# Side-chain replacements in a minibinder against RidA

The target is the enamine deaminase RidA from Alphaproteobacteria.

Target sequence: MPLSRGVAAGGFIFVSGQLGFGPDGELVEGGVSVQTQKTLLNIEAILQQAGATLDDVVKVTGWLASETDFPLFNEVYGAFFKFSPPARSMVVSKLLIPGALVELEAVAVCKT

Starting binder sequence: DSDEWEPDVIFQSKSSKISRFRKKDSNLTAVIMFQDGKYTLLLNNDDVKLSDDEIDFLYDLFEEEFDKLNQ

The two are predicted to dock like this:
Amino acid sequence: MPLSRGVAAGGFIFVSGQLGFGPDGELVEGGVSVQTQKTLLNIEAILQQAGATLDDVVKVTGWLASETDFPLFNEVYGAFFKFSPPARSMVVSKLLIPGALVELEAVAVCKT
Amino acid sequence: DSDEWEPDVIFQSKSSKISRFRKKDSNLTAVIMFQDGKYTLLLNNDDVKLSDDEIDFLYDLFEEEFDKLNQ
Repeated sequence: MPLSRGVAAGGFIFVSGQLGFGPDGELVEGGVSVQTQKTLLNIEAILQQAGATLDDVVKVTGWLASETDFPLFNEVYGAFFKFSPPARSMVVSKLLIPGALVELEAVAVCKT
Repeated sequence: DSDEWEPDVIFQSKSSKISRFRKKDSNLTAVIMFQDGKYTLLLNNDDVKLSDDEIDFLYDLFEEEFDKLNQ
């Protein structure tokens, strides 16, 4: 696929949309709660390659497969962004990967 | 030693307990969730395999943190 997982530019790190893929290359089992956790951990892994953490995230954009998943998604999301949550946009949309319930992309500030 | 892993997120709702743990002096993060009678444990590094002893320690630490929170 013609894309980068993360791109650093202008003092920011742009993280491509991530899904809840586990170590076997499959979506983690356990519904939107577990997929949200793994999605955020995958974003964290990309940020760490650039010396940043989830605490450096200033913007999140997200897509949910179903509006009925939003309360559980939001519980898990809030646990990771408890103190200074980033700006956020969320919409319902069909996702490209079968079985995907959530996709998140992020923008972080570079940590220097 | 006993402070190898530190909690940095502790969240509880009516339906879920979630805690995130950081391994000292590393980028490794572990997240444990208890929801609907079921535990999950996830890492932020797909190439890492925790030993059975580390897994047991993390579950014990998880229970200890929520015991303190609920006292």

All structures and effects described here are model predictions, untested by experiment.

## 1. p.Met33Trp and p.Asp46Glu

In the starting binder, the first reference, Met33 packs against target Ser33 and Gln37, while Asp46 rests on target Pro23 and forms a salt bridge with Lys38. After both replacements, the predicted interface is far less stable. The mutant has no reliable docking position and is dropped. Either the bulky indole or the longer acid could be responsible.

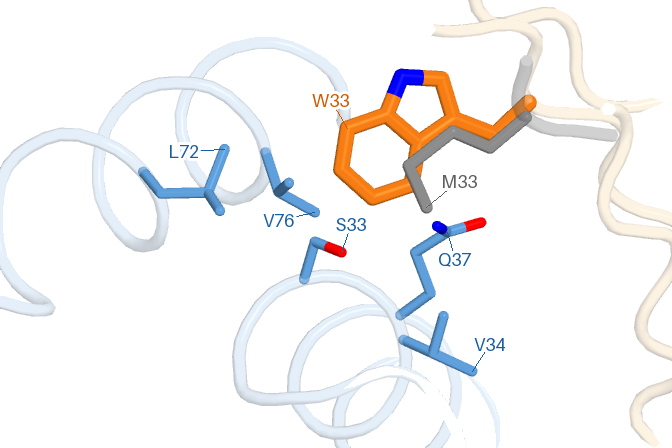
Binder p.Met33Trp near target Ser33, Val34, Gln37, Leu72 and Val76, with the old side chain gray, the new one orange and target residues blue. Each close-up shows one of several predicted models, with close polar atoms joined by dashes; only those that persist from model to model count as bonds in the text.

## 2. p.Arg20Glu and p.Leu43Ala

Binder Arg20 pairs with target Glu44, and the backbone of binder Leu43 hydrogen-bonds to target Lys38. These replacements are expected to impair binding severely. The mutant's placement is again uncertain, and it is discarded. Setting one acid opposite another may cause repulsion, although the alanine could also contribute.

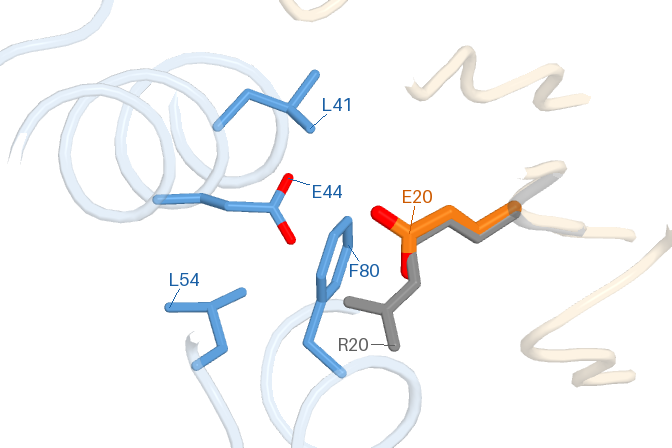
Binder p.Arg20Glu, superimposed on the reference pose, with target Leu41, Glu44, Leu54 and Phe80.

## 3. p.Arg22Gly

Binder Arg22, on the second strand, has no lasting target contact. Its replacement is predicted to be roughly binding-neutral, and the reference stands. Glycine makes no lasting contact either. Hydrogen bonds from binder Ser16 to target Glu75 and binder Thr29 to target Glu44 disappear, apparently at little cost.

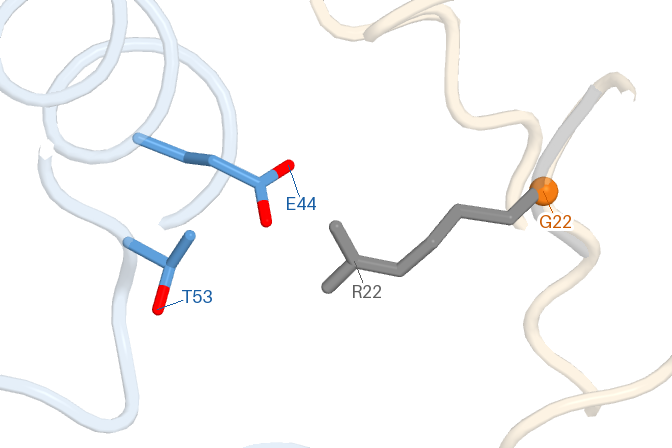
Binder p.Arg22Gly with target Glu44 and Thr53.

## 4. p.Leu43Thr

Binder Leu43, on the fourth strand, reaches target Lys38 through its backbone. In simulations, the mutant is predicted to bind more favorably, and it becomes the reference. Threonine keeps that hydrogen bond, while binder Arg20 loses its salt bridge to target Glu44. The contacts do not explain the gain, though threonine's preference for β-strands may help.

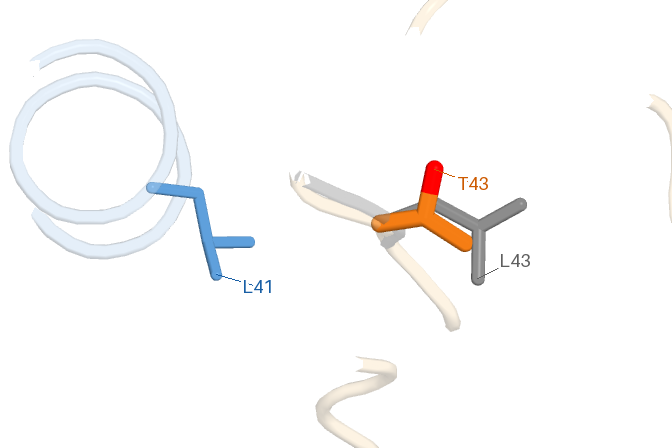
Binder p.Leu43Thr with target Leu41.

## 5. p.Asp46Asn

Binder Asp46 lies in a loop, against target Pro23 and paired with Lys38. This replacement leaves the computed affinity about the same and is not kept. Asparagine preserves the packing and exchanges the salt bridge for a hydrogen bond, suggesting that a short polar group can serve without a charge.

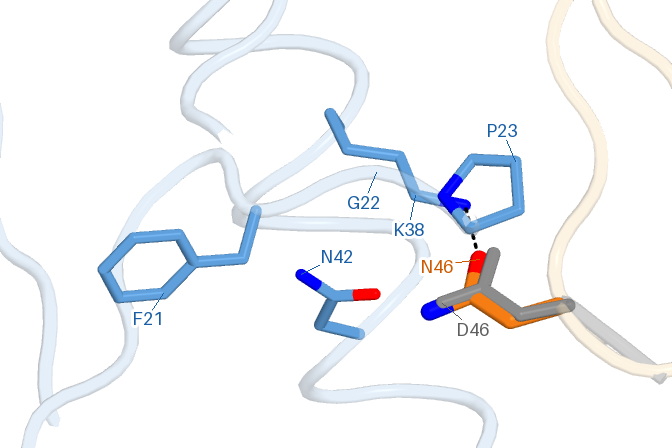
Binder p.Asp46Asn with target Phe21, Gly22, Pro23, Lys38 and Asn42.

## 6. p.Asn27Gln

Binder Asn27 packs on target Gln48 and bonds to it through the binder backbone. The mutant's predicted hold is neither firmer nor looser, so the reference remains. Glutamine retains these contacts and adds a hydrogen bond to the backbone of target Gln48, perhaps offset by the cost of ordering a longer side chain.

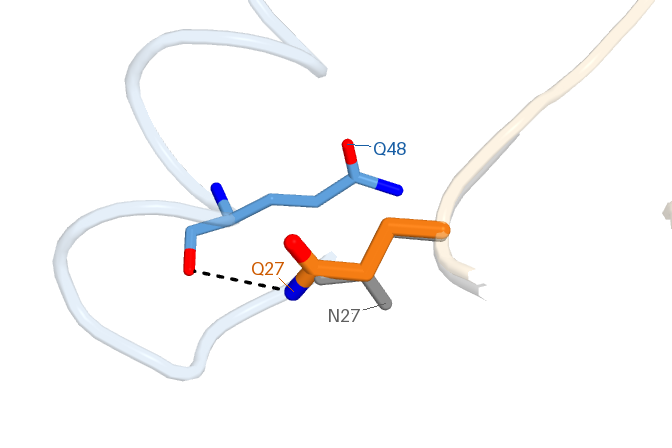
Binder p.Asn27Gln with target Gln48.

## 7. p.Phe11Leu and p.Thr43Ile

Binder Phe11 covers target Ala79, and binder Thr43 makes the backbone bond to target Lys38. The resulting interface is modelled as less stable, and neither replacement is kept. Both contacts survive, leaving the loss unexplained. Leucine offers less flat surface than phenylalanine, and isoleucine lacks threonine's hydroxyl; either might matter.

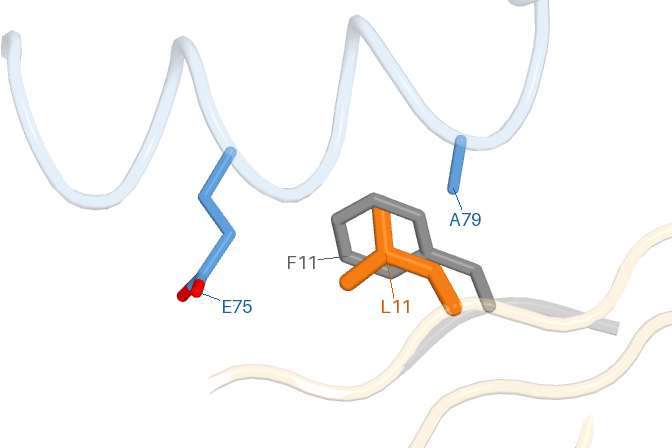
Binder p.Phe11Leu with target Glu75 and Ala79.

## 8. p.Leu42Phe

Binder Leu42 packs against Gln37 and Lys38 on a target helix. The replacement makes little difference to predicted binding and is set aside. The ring also reaches target Pro23, Val28 and Val34. However, binder Thr43 loses its bond to target Lys38, binder Arg22 a salt bridge to target Glu44, and binder Thr29 its packing on target Leu41. Gains and losses may cancel.

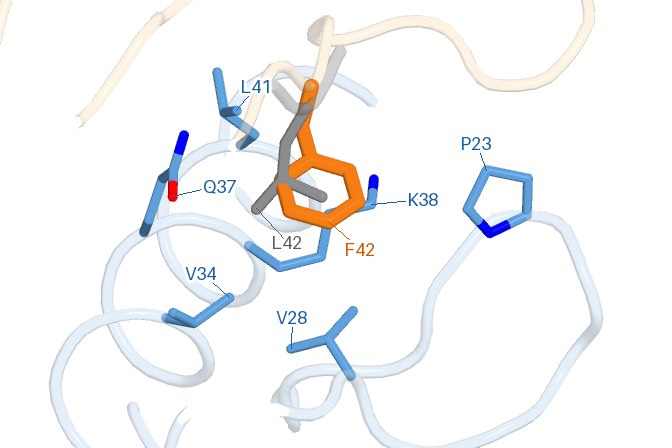
Binder p.Leu42Phe with target Pro23, Val28, Val34, Gln37, Lys38 and Leu41.

## 9. p.Met33Ile

Binder Met33 extends from the third strand to target Ser33 and Gln37. Applied to the reference, this replacement disfavors binding in the model and is rejected. Isoleucine keeps target Gln37 but trades Ser33 for Val34. A flexible, unbranched chain probably follows this surface better.

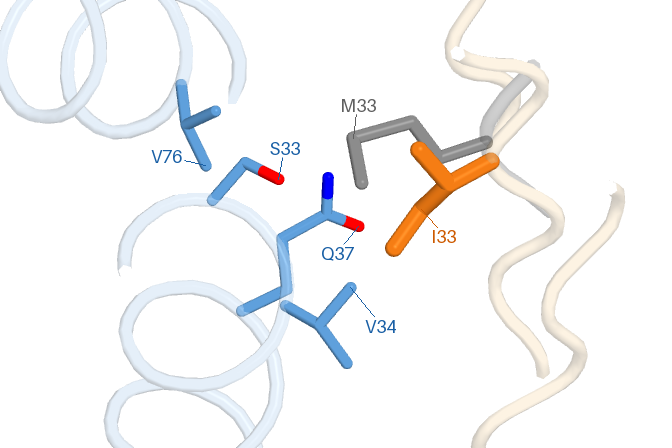
Binder p.Met33Ile with target Ser33, Val34, Gln37 and Val76.

## 10. p.Ile10Leu and p.Asp46Pro

Binder Ile10 grazes target Lys82, while binder Asp46 engages target Pro23 and Lys38. The mutant is computed to bind far less favorably than the reference and is dropped. Leu10 has no persistent contact, and Pro46 keeps only the packing on target Pro23. Losing the salt bridge and stiffening the loop are plausible causes, though the leucine's share is unknown.

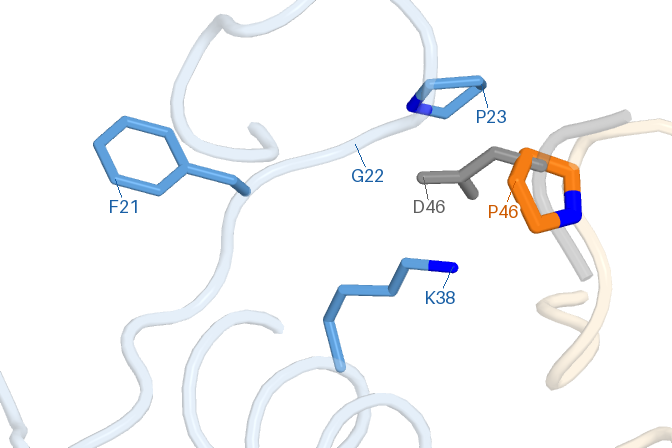
Binder p.Asp46Pro with target Phe21, Gly22, Pro23 and Lys38.

## 11. p.Asn27Thr and p.Asp46Met

Binder Asn27 contacts target Gln48, and binder Asp46 contacts target Pro23 and Lys38. A large affinity loss is predicted, and the reference stands. Thr27 preserves the Gln48 contacts, but Met46 only packs on Pro23, and binder Asn44 loses its hydrogen bond to target Glu44. Binder Arg22 gains a salt bridge to target Asp55. Suspicion falls on methionine, which leaves target Lys38 without its charged partner, but the replacements are not separated.

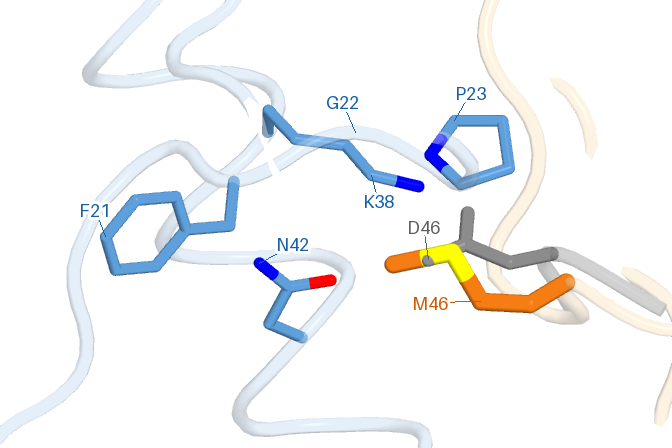
Binder p.Asp46Met with target Phe21, Gly22, Pro23, Lys38 and Asn42.

## 12. p.Val9Thr and p.Ser16Val

Binder Val9 skims target Ala79, and binder Ser16 hydrogen-bonds to target Glu75. The mutant's computed hold is firmer, and both replacements enter the reference. Thr9 brushes target Ala79 and Lys82, while Val16 lightly meets target Leu72, Glu75 and Val76. The backbone of binder Ser15 now bonds to Glu75. At target Glu44, binder Arg20 takes over from Arg22, and binder Thr29 loses its bond there and its packing on target Leu41. A small reseating may explain the gain, which cannot be assigned to either replacement.

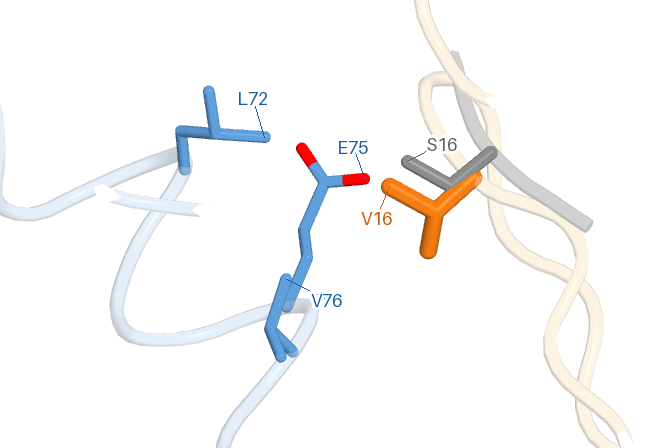
Binder p.Ser16Val with target Leu72, Glu75 and Val76.

## 13. p.Ile18Val and p.Thr40Ala

Binder Ile18 packs on target Val76 and Ala79; binder Thr40 packs on target Val34 and hydrogen-bonds to Gln37. The new interface is predicted to be more stable, and this mutant becomes the reference. Val18 retains Ala79, while Ala40 retains Val34 and bonds to Gln37 through its backbone. Binder Met33 now reaches target Val76, and binder Lys14 and Val16 engage target Glu75. Together, the smaller side chains may let the sheet settle closer to the target helices.

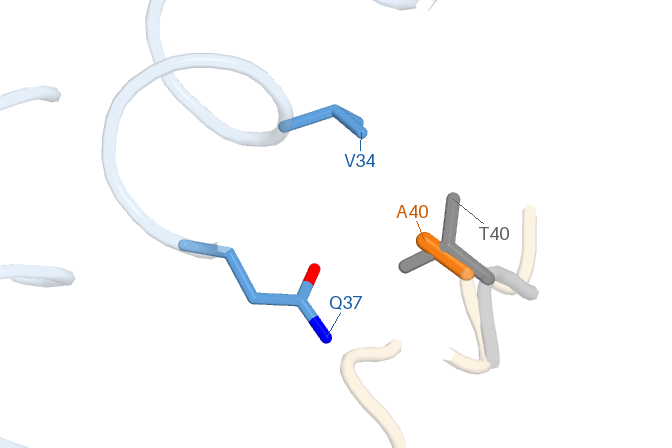
Binder p.Thr40Ala with target Val34 and Gln37.

## 14. p.Asp46Trp

Binder Asp46 still contacts target Pro23 and Lys38. Its replacement greatly impairs modelled binding and is not kept. Tryptophan packs on Pro23 but offers Lys38 no bond. With nothing else replaced, this suggests that bulk cannot substitute for a short polar partner to the lysine.

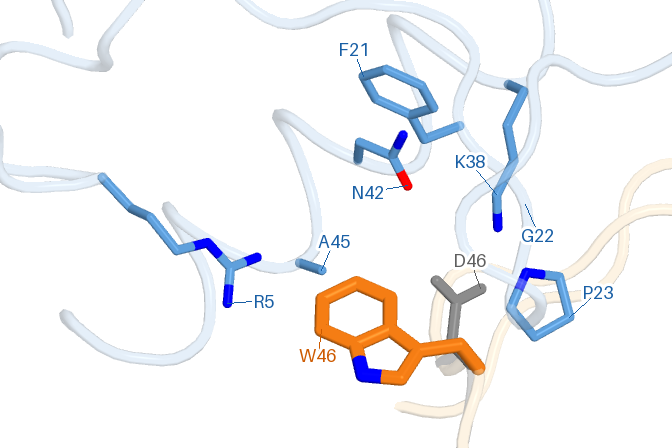
Binder p.Asp46Trp with target Arg5, Phe21, Gly22, Pro23, Lys38, Asn42 and Ala45.

## 15. p.Ile32Val and p.Asp46Asn

Binder Ile32 just reaches target Gln37, and binder Asp46 sits against target Pro23 and Lys38. The pair is predicted to disfavor binding, so the reference remains. Val32 has no lasting contact, whereas Asn46 packs on target Gly22 and Pro23 and hydrogen-bonds to Lys38 and the Gly22 backbone. Asparagine alone was neutral earlier, which points toward the valine, although the reference has since changed.

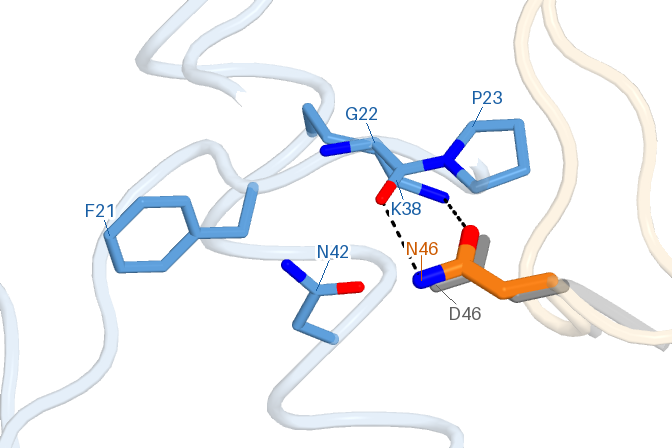
Binder p.Asp46Asn with target Phe21, Gly22, Pro23, Lys38 and Asn42.

## 16. p.Ser13Gly

Binder Ser13 packs on and hydrogen-bonds to target Glu75. From simulations, the mutant is expected to bind about as favorably as the reference, and it is not adopted. Glycine only grazes Glu75, and binder Phe11 and Val16 lose packing on target Gly78 and Glu75, respectively. Neighboring loop residues probably satisfy the glutamate well enough.

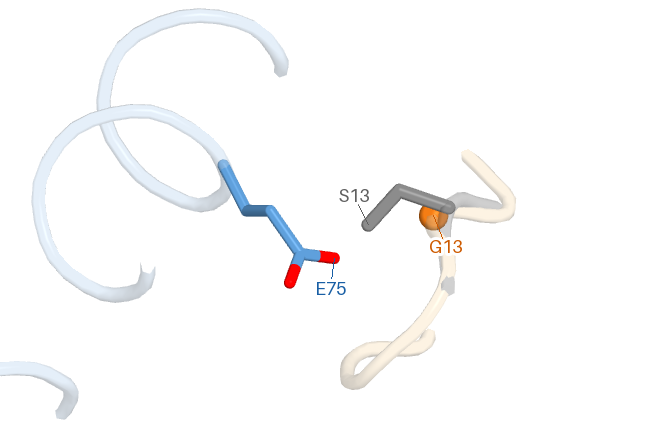
Binder p.Ser13Gly with target Glu75.

## 17. p.Ser13Asn and p.Val31Leu

Binder Ser13 bonds to target Glu75. Binder Val31 packs on target Gln37, Leu41 and Phe80, with a backbone bond to Gln37. A large affinity loss is expected, and the mutant is discarded. Asn13 still bonds to Glu75, but the backbones of binder Lys14 and Ser15 no longer do. Leu31 keeps the packing and loses the Gln37 bond. Either larger side chain may displace the binder backbone.

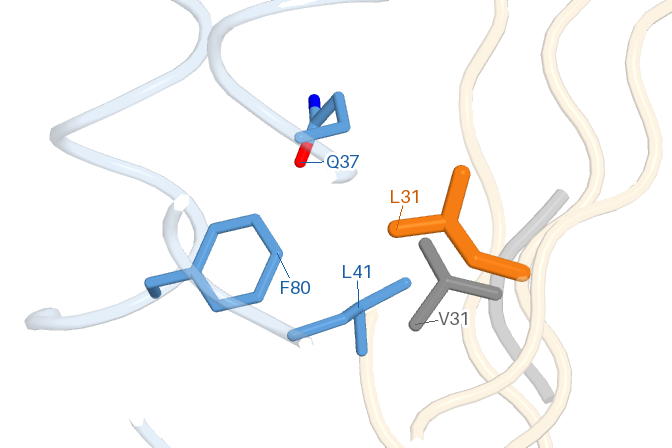
Binder p.Val31Leu with target Gln37, Leu41 and Phe80.

## The final design and what the target favors

The best design is mutant 13, carrying p.Val9Thr, p.Ser16Val, p.Ile18Val, p.Thr40Ala and p.Leu43Thr. Its interface is confidently modelled, and its predicted binding is far better than that of the starting binder.

Final binder sequence: DSDEWEPDTIFQSKSVKVSRFRKKDSNLTAVIMFQDGKYALLTNNDDVKLSDDEIDFLYDLFEEEFDKLNQ

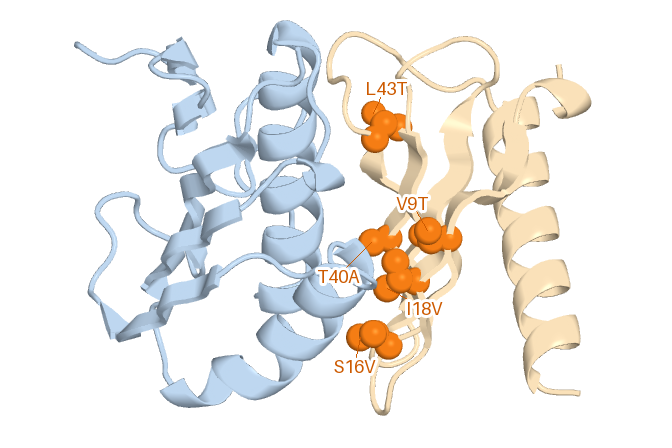
The final complex, with the target pale blue, the binder pale orange and side chains that differ from the start as orange spheres.

The predictions favor a sheet fitted closely against the target helices. Its nonpolar contacts come from binder Val31 on target Leu41 and Phe80, flexible Met33 near target Val34 and Val76, Phe11 and Val18 on target Ala79, and Leu42 on target Gln37 and Lys38. Small side chains at binder positions 18 and 40 are favored as a pair, as are Thr9 and Val16.

Among polar contacts, the models favor aspartate at binder position 46 for target Lys38, with asparagine tolerated in one setting. Binder Arg20 and Asn44 meet target Glu44, and either asparagine or glutamine at position 27 suits target Gln48. Threonine is preferred at position 43. Backbone bonds from binder positions 31 and 40 to target Gln37, and from 14 and 15 to target Glu75, appear worth preserving.

The predictions argue most clearly against tryptophan at binder position 46 and isoleucine at 33. From paired replacements, they also caution against other nonpolar residues at 46, an acid at 20, and added bulk at 31 or 33.